Target: EKC/KEOPS complex subunit PCC1 from Debaryomyces hansenii.

Target sequence (residues cited without a prefix): MTTQTITDEKLSHQVSINIPFESEKQASIACNSLSPDLILRSTELSVSCRSSDRNLICEFSGSSDRVIRVAISSVIDNLKTIIECMDEFDAKEDVIFTEA

Starting antibody Fv (heavy chain H:, light chain L:, each numbered sequentially): VH: EVQLLESGGGLVQPGGSLRLSCAASGFTFDDYTMSWVRQAPGKGLEWVSSIFPYLTDGYYADSVKGRFTISRDNSKNTLYLQMNSLRAEDTAVYYCARLPGPFGNTLRVNPVWGQGTTVTVSS VL: QAVLTQPASLSASPGASASLTCTLRSGISVGIYHIYWYQQKPGSPPQYLLRYDAEFIKQQGSGVPSRFSGSKDASANAGILLISGLQSEDEADYYCMIWHDDEVVFGGGTKLTVL

Modelled complex:
Amino acid sequence: MTTQTITDEKLSHQVSINIPFESEKQASIACNSLSPDLILRSTELSVSCRSSDRNLICEFSGSSDRVIRVAISSVIDNLKTIIECMDEFDAKEDVIFTEA
Amino acid sequence: EVQLLESGGGLVQPGGSLRLSCAASGFTFDDYTMSWVRQAPGKGLEWVSSIFPYLTDGYYADSVKGRFTISRDNSKNTLYLQMNSLRAEDTAVYYCARLPGPFGNTLRVNPVWGQGTTVTVSS
Amino acid sequence: QAVLTQPASLSASPGASASLTCTLRSGISVGIYHIYWYQQKPGSPPQYLLRYDAEFIKQQGSGVPSRFSGSKDASANAGILLISGLQSEDEADYYCMIWHDDEVVFGGGTKLTVL
């Protein structure tokens, strides 16, 4: 719940995205890296992201298809960056990190 | 090349009004959140206002709420700040900026600052 | 209570390192924010240096030397800008920034003097 109890009527456009990862850890890291400063909360747009098992689930509600399209594009672009960094970091950590 | 160029600064008396403009080029202006940031002489950076793509409302610092209005004209790639009921403490260099945040201002996108325009509010 | 707090000034010698802190207000965790850093020289607009969230997600600004780096100190609830191999041209004001509650928030800035 962002700021208004009547936002459901203003937020009549809804989209949900489910992104599977190789592990629960990867999904959780991706979710956590989508920090508050990457997700807008307003009376005209609601974005929430959560991890469940190996899935990242992002839900968008907005006042228009255009607002949702821009929000989705933004989240996807950030996820591409996060995943690219995650792959590079995991490669380094796998070489030097040995967990039994 | 991404560029932001402010104009419209000047000397104005307390209680007066001034309209700042920021011409943007080198990026798809429509899809980005745009901001005004000011800096009083010898002081730090102070966020003034932001306007999001495709939303109706602007967001404002408490110090300017009700006196300043941010707007944009996507057909002209131009950001505006209408400043009314000006006070001496509004004296500052005003920067137009594309700062990190939601929407198109993603992790891949570098922040960009204009050169600034000076507003002096003095009797 | 300010959202972001920076020391007003810091001095260091050429060739040394300077560690500039940006402390978040109690109740706001540094761990969930991307911390953005800007350099500003007199008479000029701020210039983007880098952002830091974690070792696996960070970005150096275009043309910014690798002697500038970011980190976080979770126990102090702070972001850190480290400048190693200090040069005279590093003398400037440094600002941290976050996007918090739909607003851009800047720290008060640190004036770095290189003596």

All structures and effects on binding are estimates from a prediction model, not measurements.

Mutant 1 carries H:T56->N and L:I57->S. The predicted outcome is no real change in binding, and the starting design stays the running best. H:N56 keeps the backbone and side-chain hydrogen bonds that threonine makes to E44, so either small polar residue seems to serve. L:S57 only grazes I82 and C85, where isoleucine packs against I82.

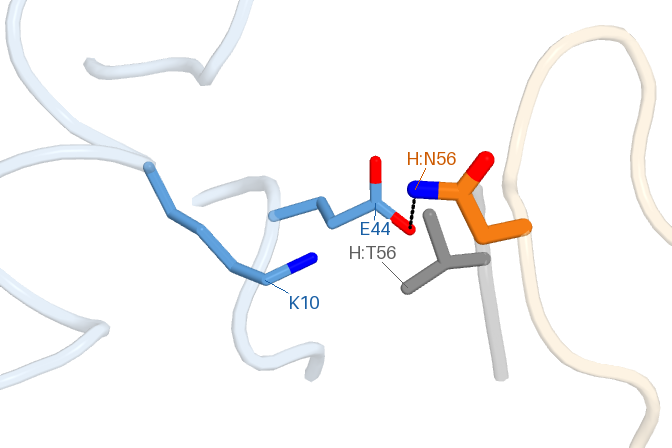
H:T56->N beside K10 and E44, with the old side chain gray, the new one orange and target residues blue. Throughout, dashed lines are the polar contacts of just the one model drawn; only those that persist from model to model count as bonds in the text.

Mutant 2 combines H:F52->P, H:Y54->F, H:F103->L and L:D102->G. The model says this set weakens the interface, and it is dropped. H:P52 loses the ring's contact with L40, and L:G102 gives up packing against L40 and R41. H:F54 still reaches V70, and H:L103 still meets L40 and L45. Uncovering the target loop around L40 is a plausible cost, though no replacement is tested alone.

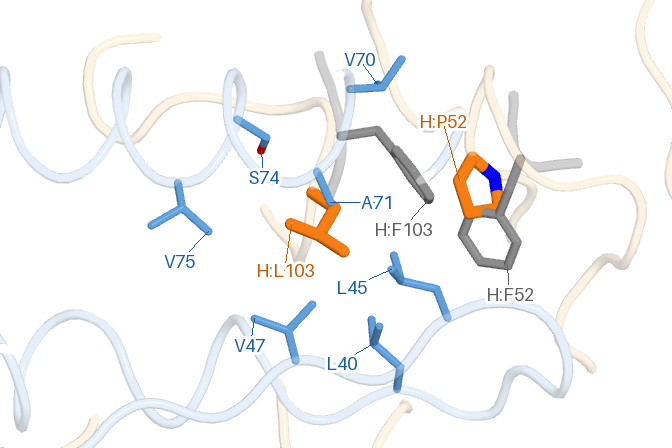
H:F103->L and H:F52->P, with target residues including L40, L45, V70 and S74.

Mutant 3 enters H:D31->L, H:L55->K, L:H34->T and L:W99->L. Predicted effect: strongly unfavorable for binding, so none is kept. The model cannot place this Fv reliably, leaving no new contacts to read. In the running best, H:L55 lies against E44 and V67, L:H34 bonds to the S33 backbone, L:W99 rests on D37, and H:D31 only brushes V70. The loss cannot be assigned among them.

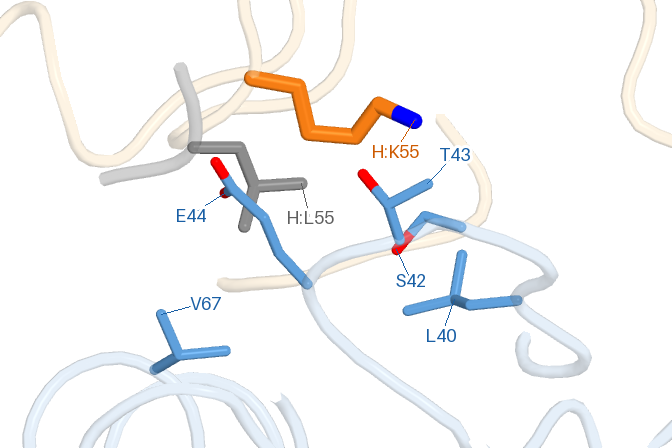
H:L55->K, shown with L40, E44 and V67 of the target.

Mutant 4 has H:Y54->G, H:T106->S, L:I32->K and L:D102->G. The short version: likely no change in predicted binding, and the running best stays. All four positions fall to glancing contact, giving up, among other things, the H:T106 hydrogen bond to D77. The pose shifts, bringing H:F52 onto I39 and H:P53 onto V70, which may offset the losses.

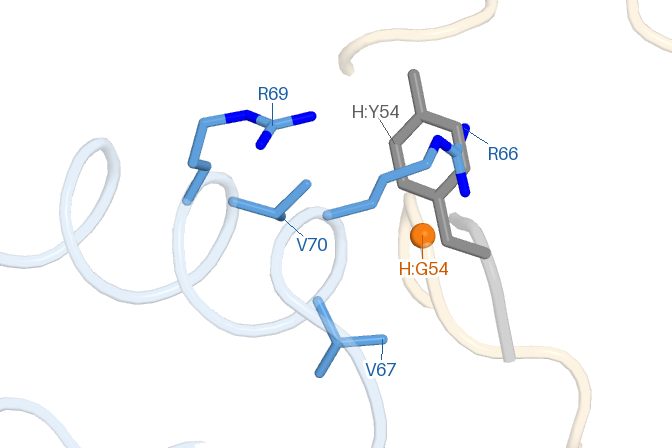
H:Y54->G near R66, V67, R69 and V70.

Mutant 5, with L:H34->Y and L:I57->L, is set against the running best, and its computed binding is superior. Both replacements are carried forward. In CDR-L1, L:Y34 preserves the hydrogen bond to the S33 backbone and packs against S33 instead of D37. In CDR-L2, L:L57 keeps I82 and adds C85. Fuller coverage of these helical residues may explain the gain, but the two shares cannot be separated.

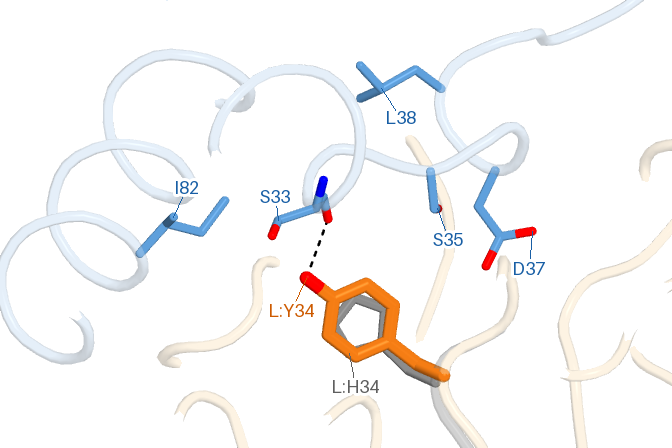
L:H34->Y with S33, S35, D37, L38 and I82.

Mutant 6 is H:R108->T alone. Predicted affinity stands level with that of the running best, which keeps arginine. That CDR-H3 residue forms salt bridges with D77 and E84 and a hydrogen bond to T81, but also sits near the positive K80. Threonine simply rests on T81. The salt bridges seem to bring little net benefit, perhaps because repulsion and the cost of shedding water offset them.

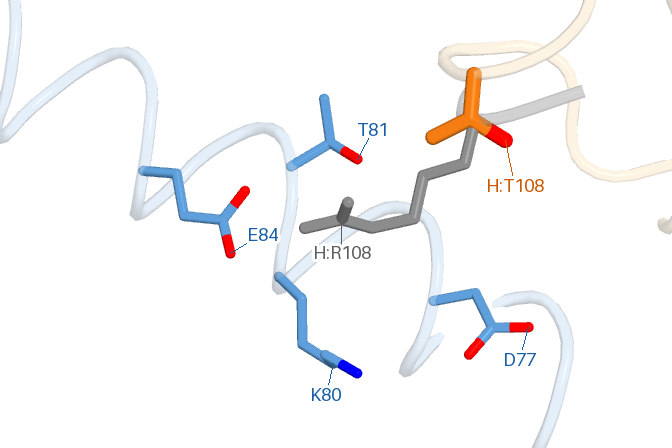
H:R108->T beside D77, K80, T81 and E84.

Mutant 7 brings together H:F103->L, H:T106->N, L:D53->F and L:W99->L. The outcome is a predicted gain in binding, and this becomes the running best. H:L103 keeps L45, trades V67, V70 and A71 for V47, and makes backbone hydrogen bonds to D37 and S74. H:N106 bonds to D37 where threonine bonds to D77. L:F53 packs against S33, which aspartate hardly reaches, and L:L99 stays on D37. Elsewhere, L:D102 and L:E103 gain salt bridges with R41.

A better fit to the D37 to R41 loop may underlie the gain. H:F103->L and L:W99->L also occur in the weaker mutants 2 and 3, respectively, so a group's outcome is no verdict on each member.

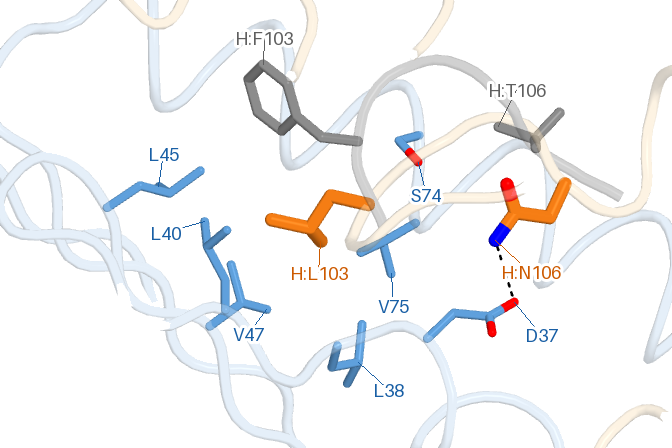
H:F103->L and H:T106->N among target residues including D37, L45, V47 and S74.

Mutant 8 pairs L:D101->S with L:D102->G in CDR-L3. The model says the pair slightly weakens the interface, and it is set aside. L:101 is marginal with either side chain. Glycine at L:102 removes the salt bridge and packing with R41, along with a hydrogen bond to its backbone, and this is the likelier cost. The same replacement is tolerated in mutant 4, whose parent lacks that salt bridge.

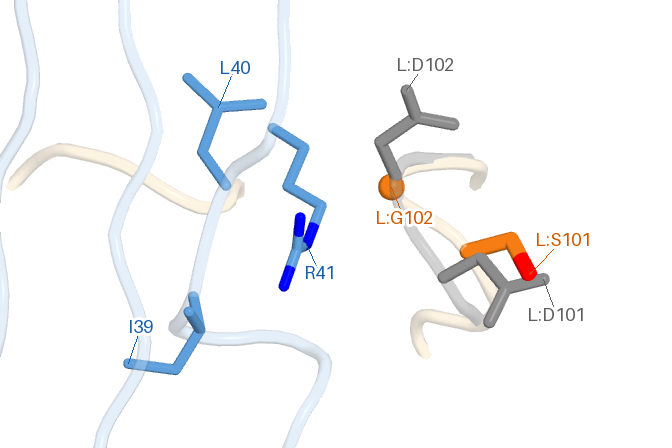
L:D102->G and L:D101->S next to I39, L40 and R41.

Mutant 9 enters H:Y54->Q. Predicted effect: neutral for binding, so tyrosine stays. Glutamine keeps the contact with V70 and adds hydrogen bonds to R66. This CDR-H2 position apparently needs no aromatic ring, and the new bonds may do little more than replace bonds to water.

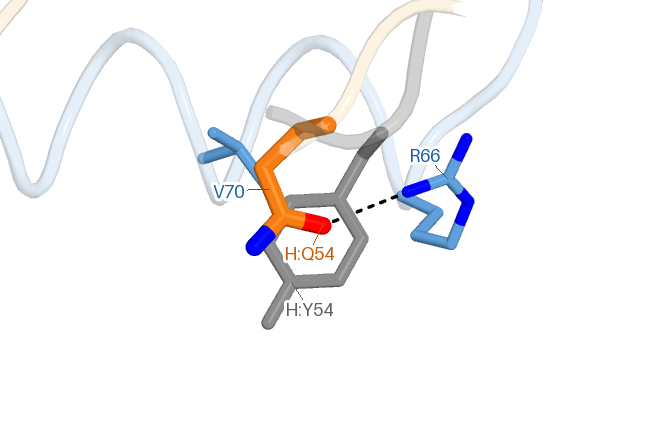
H:Y54->Q with R66 and V70.

Mutant 10 carries H:Y54->H and L:Y34->H. In short, the prediction is likely no change, and neither is adopted. H:H54 holds V70 and adds a backbone hydrogen bond to R66. L:H34, like tyrosine, bonds to the S33 backbone and lies against P36, although the overall pose shifts. Tyrosine at L:34 thus looks dispensable in this background, despite being part of mutant 5.

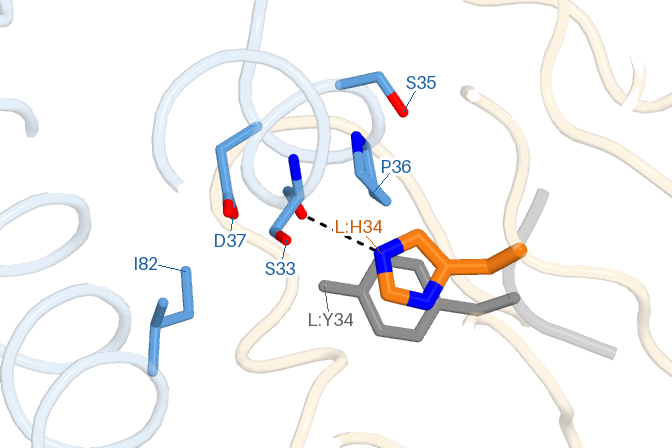
L:Y34->H near S33, P36 and D37.

Mutant 11, with H:N105->G and L:E55->D, is compared with the running best, and its modelled binding is indistinguishable. Where asparagine only skims the helix around S74, H:G105 makes a backbone hydrogen bond to that residue. L:D55 settles against F89, which glutamate touches lightly here. These additions seem too minor to matter, and the running best is unchanged.

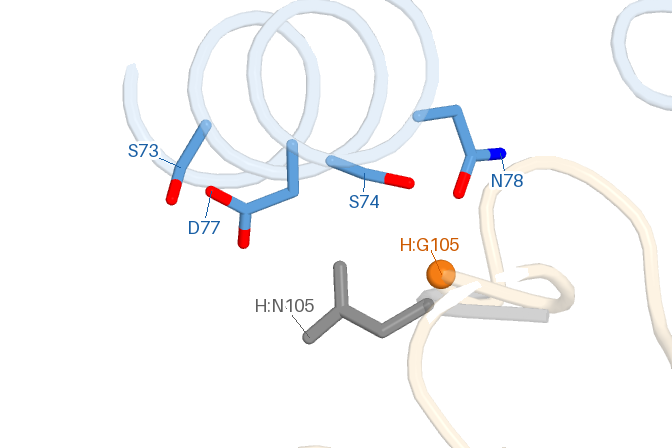
H:N105->G alongside S73, S74, D77 and N78.

Mutant 12 has H:L55->E and L:D102->Y. Expected affinity stands below that of the running best, and both are discarded. H:E55 loses leucine's packing against E44 and V67 and puts a negative charge beside E44. L:Y102 spreads over I39, L40 and R41 and bonds to the loop's backbone, but cannot form the R41 salt bridge. Poorer charge matching at either site could account for the drop.

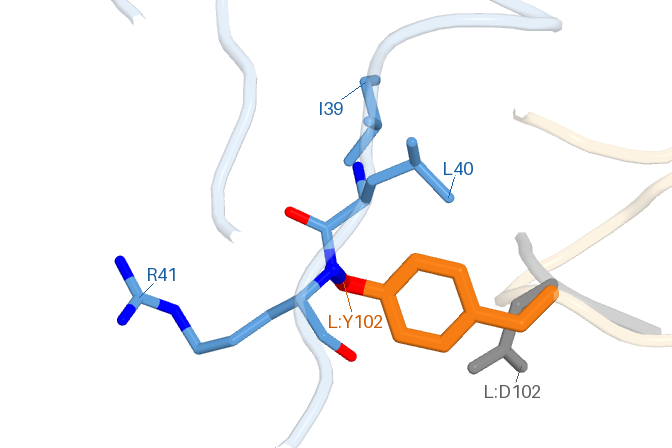
L:D102->Y beside I39, L40 and R41.

Mutant 13 combines L:Y34->K and L:F56->Y. The computed outcome is no real change in binding, and the running best stands. L:K34 retains the bond to the S33 backbone and adds a salt bridge with D37. L:Y56 keeps I29 and F89 and exchanges C85 and M86 for F97 and a hydrogen bond to S33. Meanwhile H:L103 loses its backbone bonds to D37 and S74, so gains and losses may cancel.

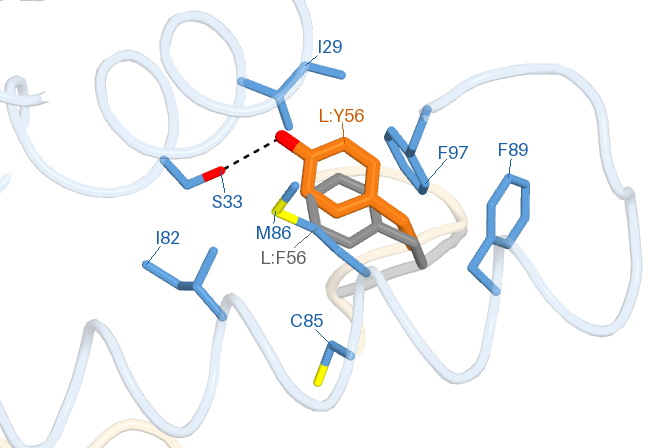
L:F56->Y among I29, S33, C85, M86, F89 and F97.

Mutant 14 is H:R108->Y alone. The model says it weakens the interface, so arginine remains. Tyrosine loses the D77 salt bridge while packing against D77 and T81 and hydrogen bonding to both. Lost charge is an insufficient explanation, since threonine is tolerated in mutant 6. The bulky ring may instead unsettle CDR-H3, as H:P102 leaves L40 and H:L103 loses its backbone bond to D37. That bond also disappears in neutral mutants, so the cause is uncertain.

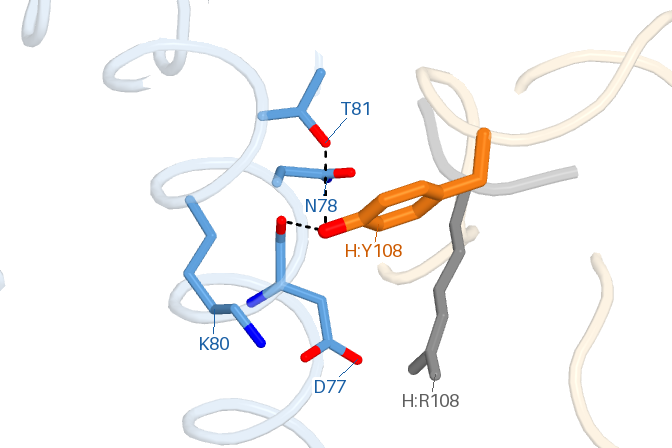
H:R108->Y with D77, N78, K80 and T81.

Mutant 15 enters L:D101->L. Predicted effect: slightly favorable for binding, and it joins the running best. Aspartate scarcely reaches I39, whereas leucine packs against it. With only one replacement, the credit is clear, and the probable reason is that a nonpolar side chain suits this hydrophobic loop residue. Serine in mutant 8 makes no such contact.

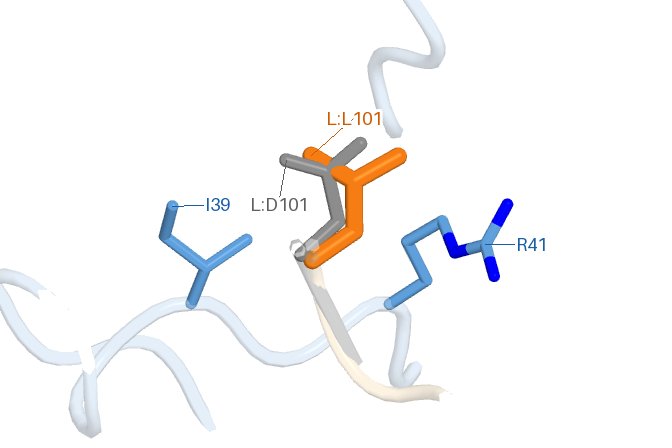
L:D101->L next to I39 and R41.

Mutant 16 carries H:D57->S, H:L103->I, L:F53->S and L:F56->Y. The short version from the model: likely much worse binding, and the set is rejected. H:I103 keeps L45 and meets A71, but loses V47 and the backbone bonds to D37 and S74. Neighboring H:G104 and H:N106 lose their bonds to N78, and H:N106 also lets go of D37. L:S53 leaves S33, H:S57 swaps a bond to S42 for a backbone bond to E44, and L:Y56 loses C85 and M86, much as in the neutral mutant 13. Beta-branched isoleucine distorting CDR-H3 and the missing L:53 ring are reasonable suspects, but neither is isolated.

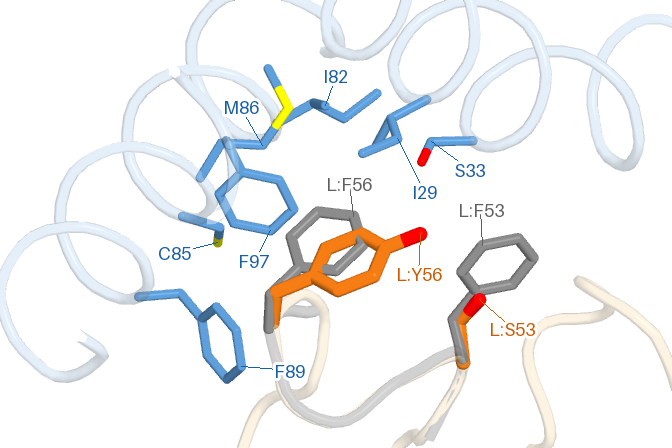
L:F56->Y and L:F53->S, with target residues including I29, S33, F89 and F97.

The overall best is mutant 15, with predicted binding far better than that of the start. It carries H:F103->L, H:T106->N, L:H34->Y, L:D53->F, L:I57->L, L:W99->L and L:D101->L.

Final sequence: VH: EVQLLESGGGLVQPGGSLRLSCAASGFTFDDYTMSWVRQAPGKGLEWVSSIFPYLTDGYYADSVKGRFTISRDNSKNTLYLQMNSLRAEDTAVYYCARLPGPLGNNLRVNPVWGQGTTVTVSS VL: QAVLTQPASLSASPGASASLTCTLRSGISVGIYYIYWYQQKPGSPPQYLLRYFAEFLKQQGSGVPSRFSGSKDASANAGILLISGLQSEDEADYYCMILHLDEVVFGGGTKLTVL

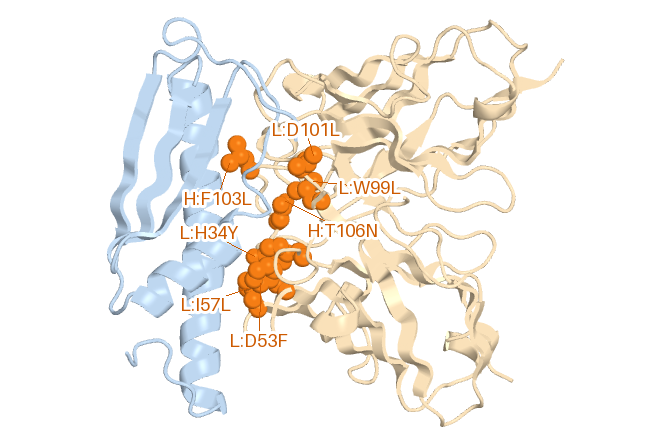
The whole final complex, with the target pale blue, the binder pale orange and side chains that differ from the start as orange spheres.

The predictions favor a binder whose CDR-H3 links the target's D37 loop to the helix bearing S74 and N78. In the best arrangement, leucine at H:103 lies on L45 and V47, asparagine at H:106 bonds to D37, and the backbones of H:G104, H:N106 and H:L107 engage N78. Along the loop, they favor nonpolar side chains at H:52 and H:55 against L40 and at L:101 against I39, with acidic ones at L:102 and L:103 facing R41. CDR-L2 supplies hydrophobic cover: phenylalanine at L:53 on S33, an aromatic ring at L:56 between I29 and F89, and leucine at L:57 on C85. Most of these preferences rest on grouped replacements or modelled contacts alone.

There is latitude at H:54, and at L:34 among histidine, tyrosine and lysine, which all bond to the S33 backbone. The predictions argue against tyrosine at H:108 and, less directly, against proline at H:52, a charge at H:55, isoleucine at H:103, serine at L:53, and removing the L:102 acid once it pairs with R41.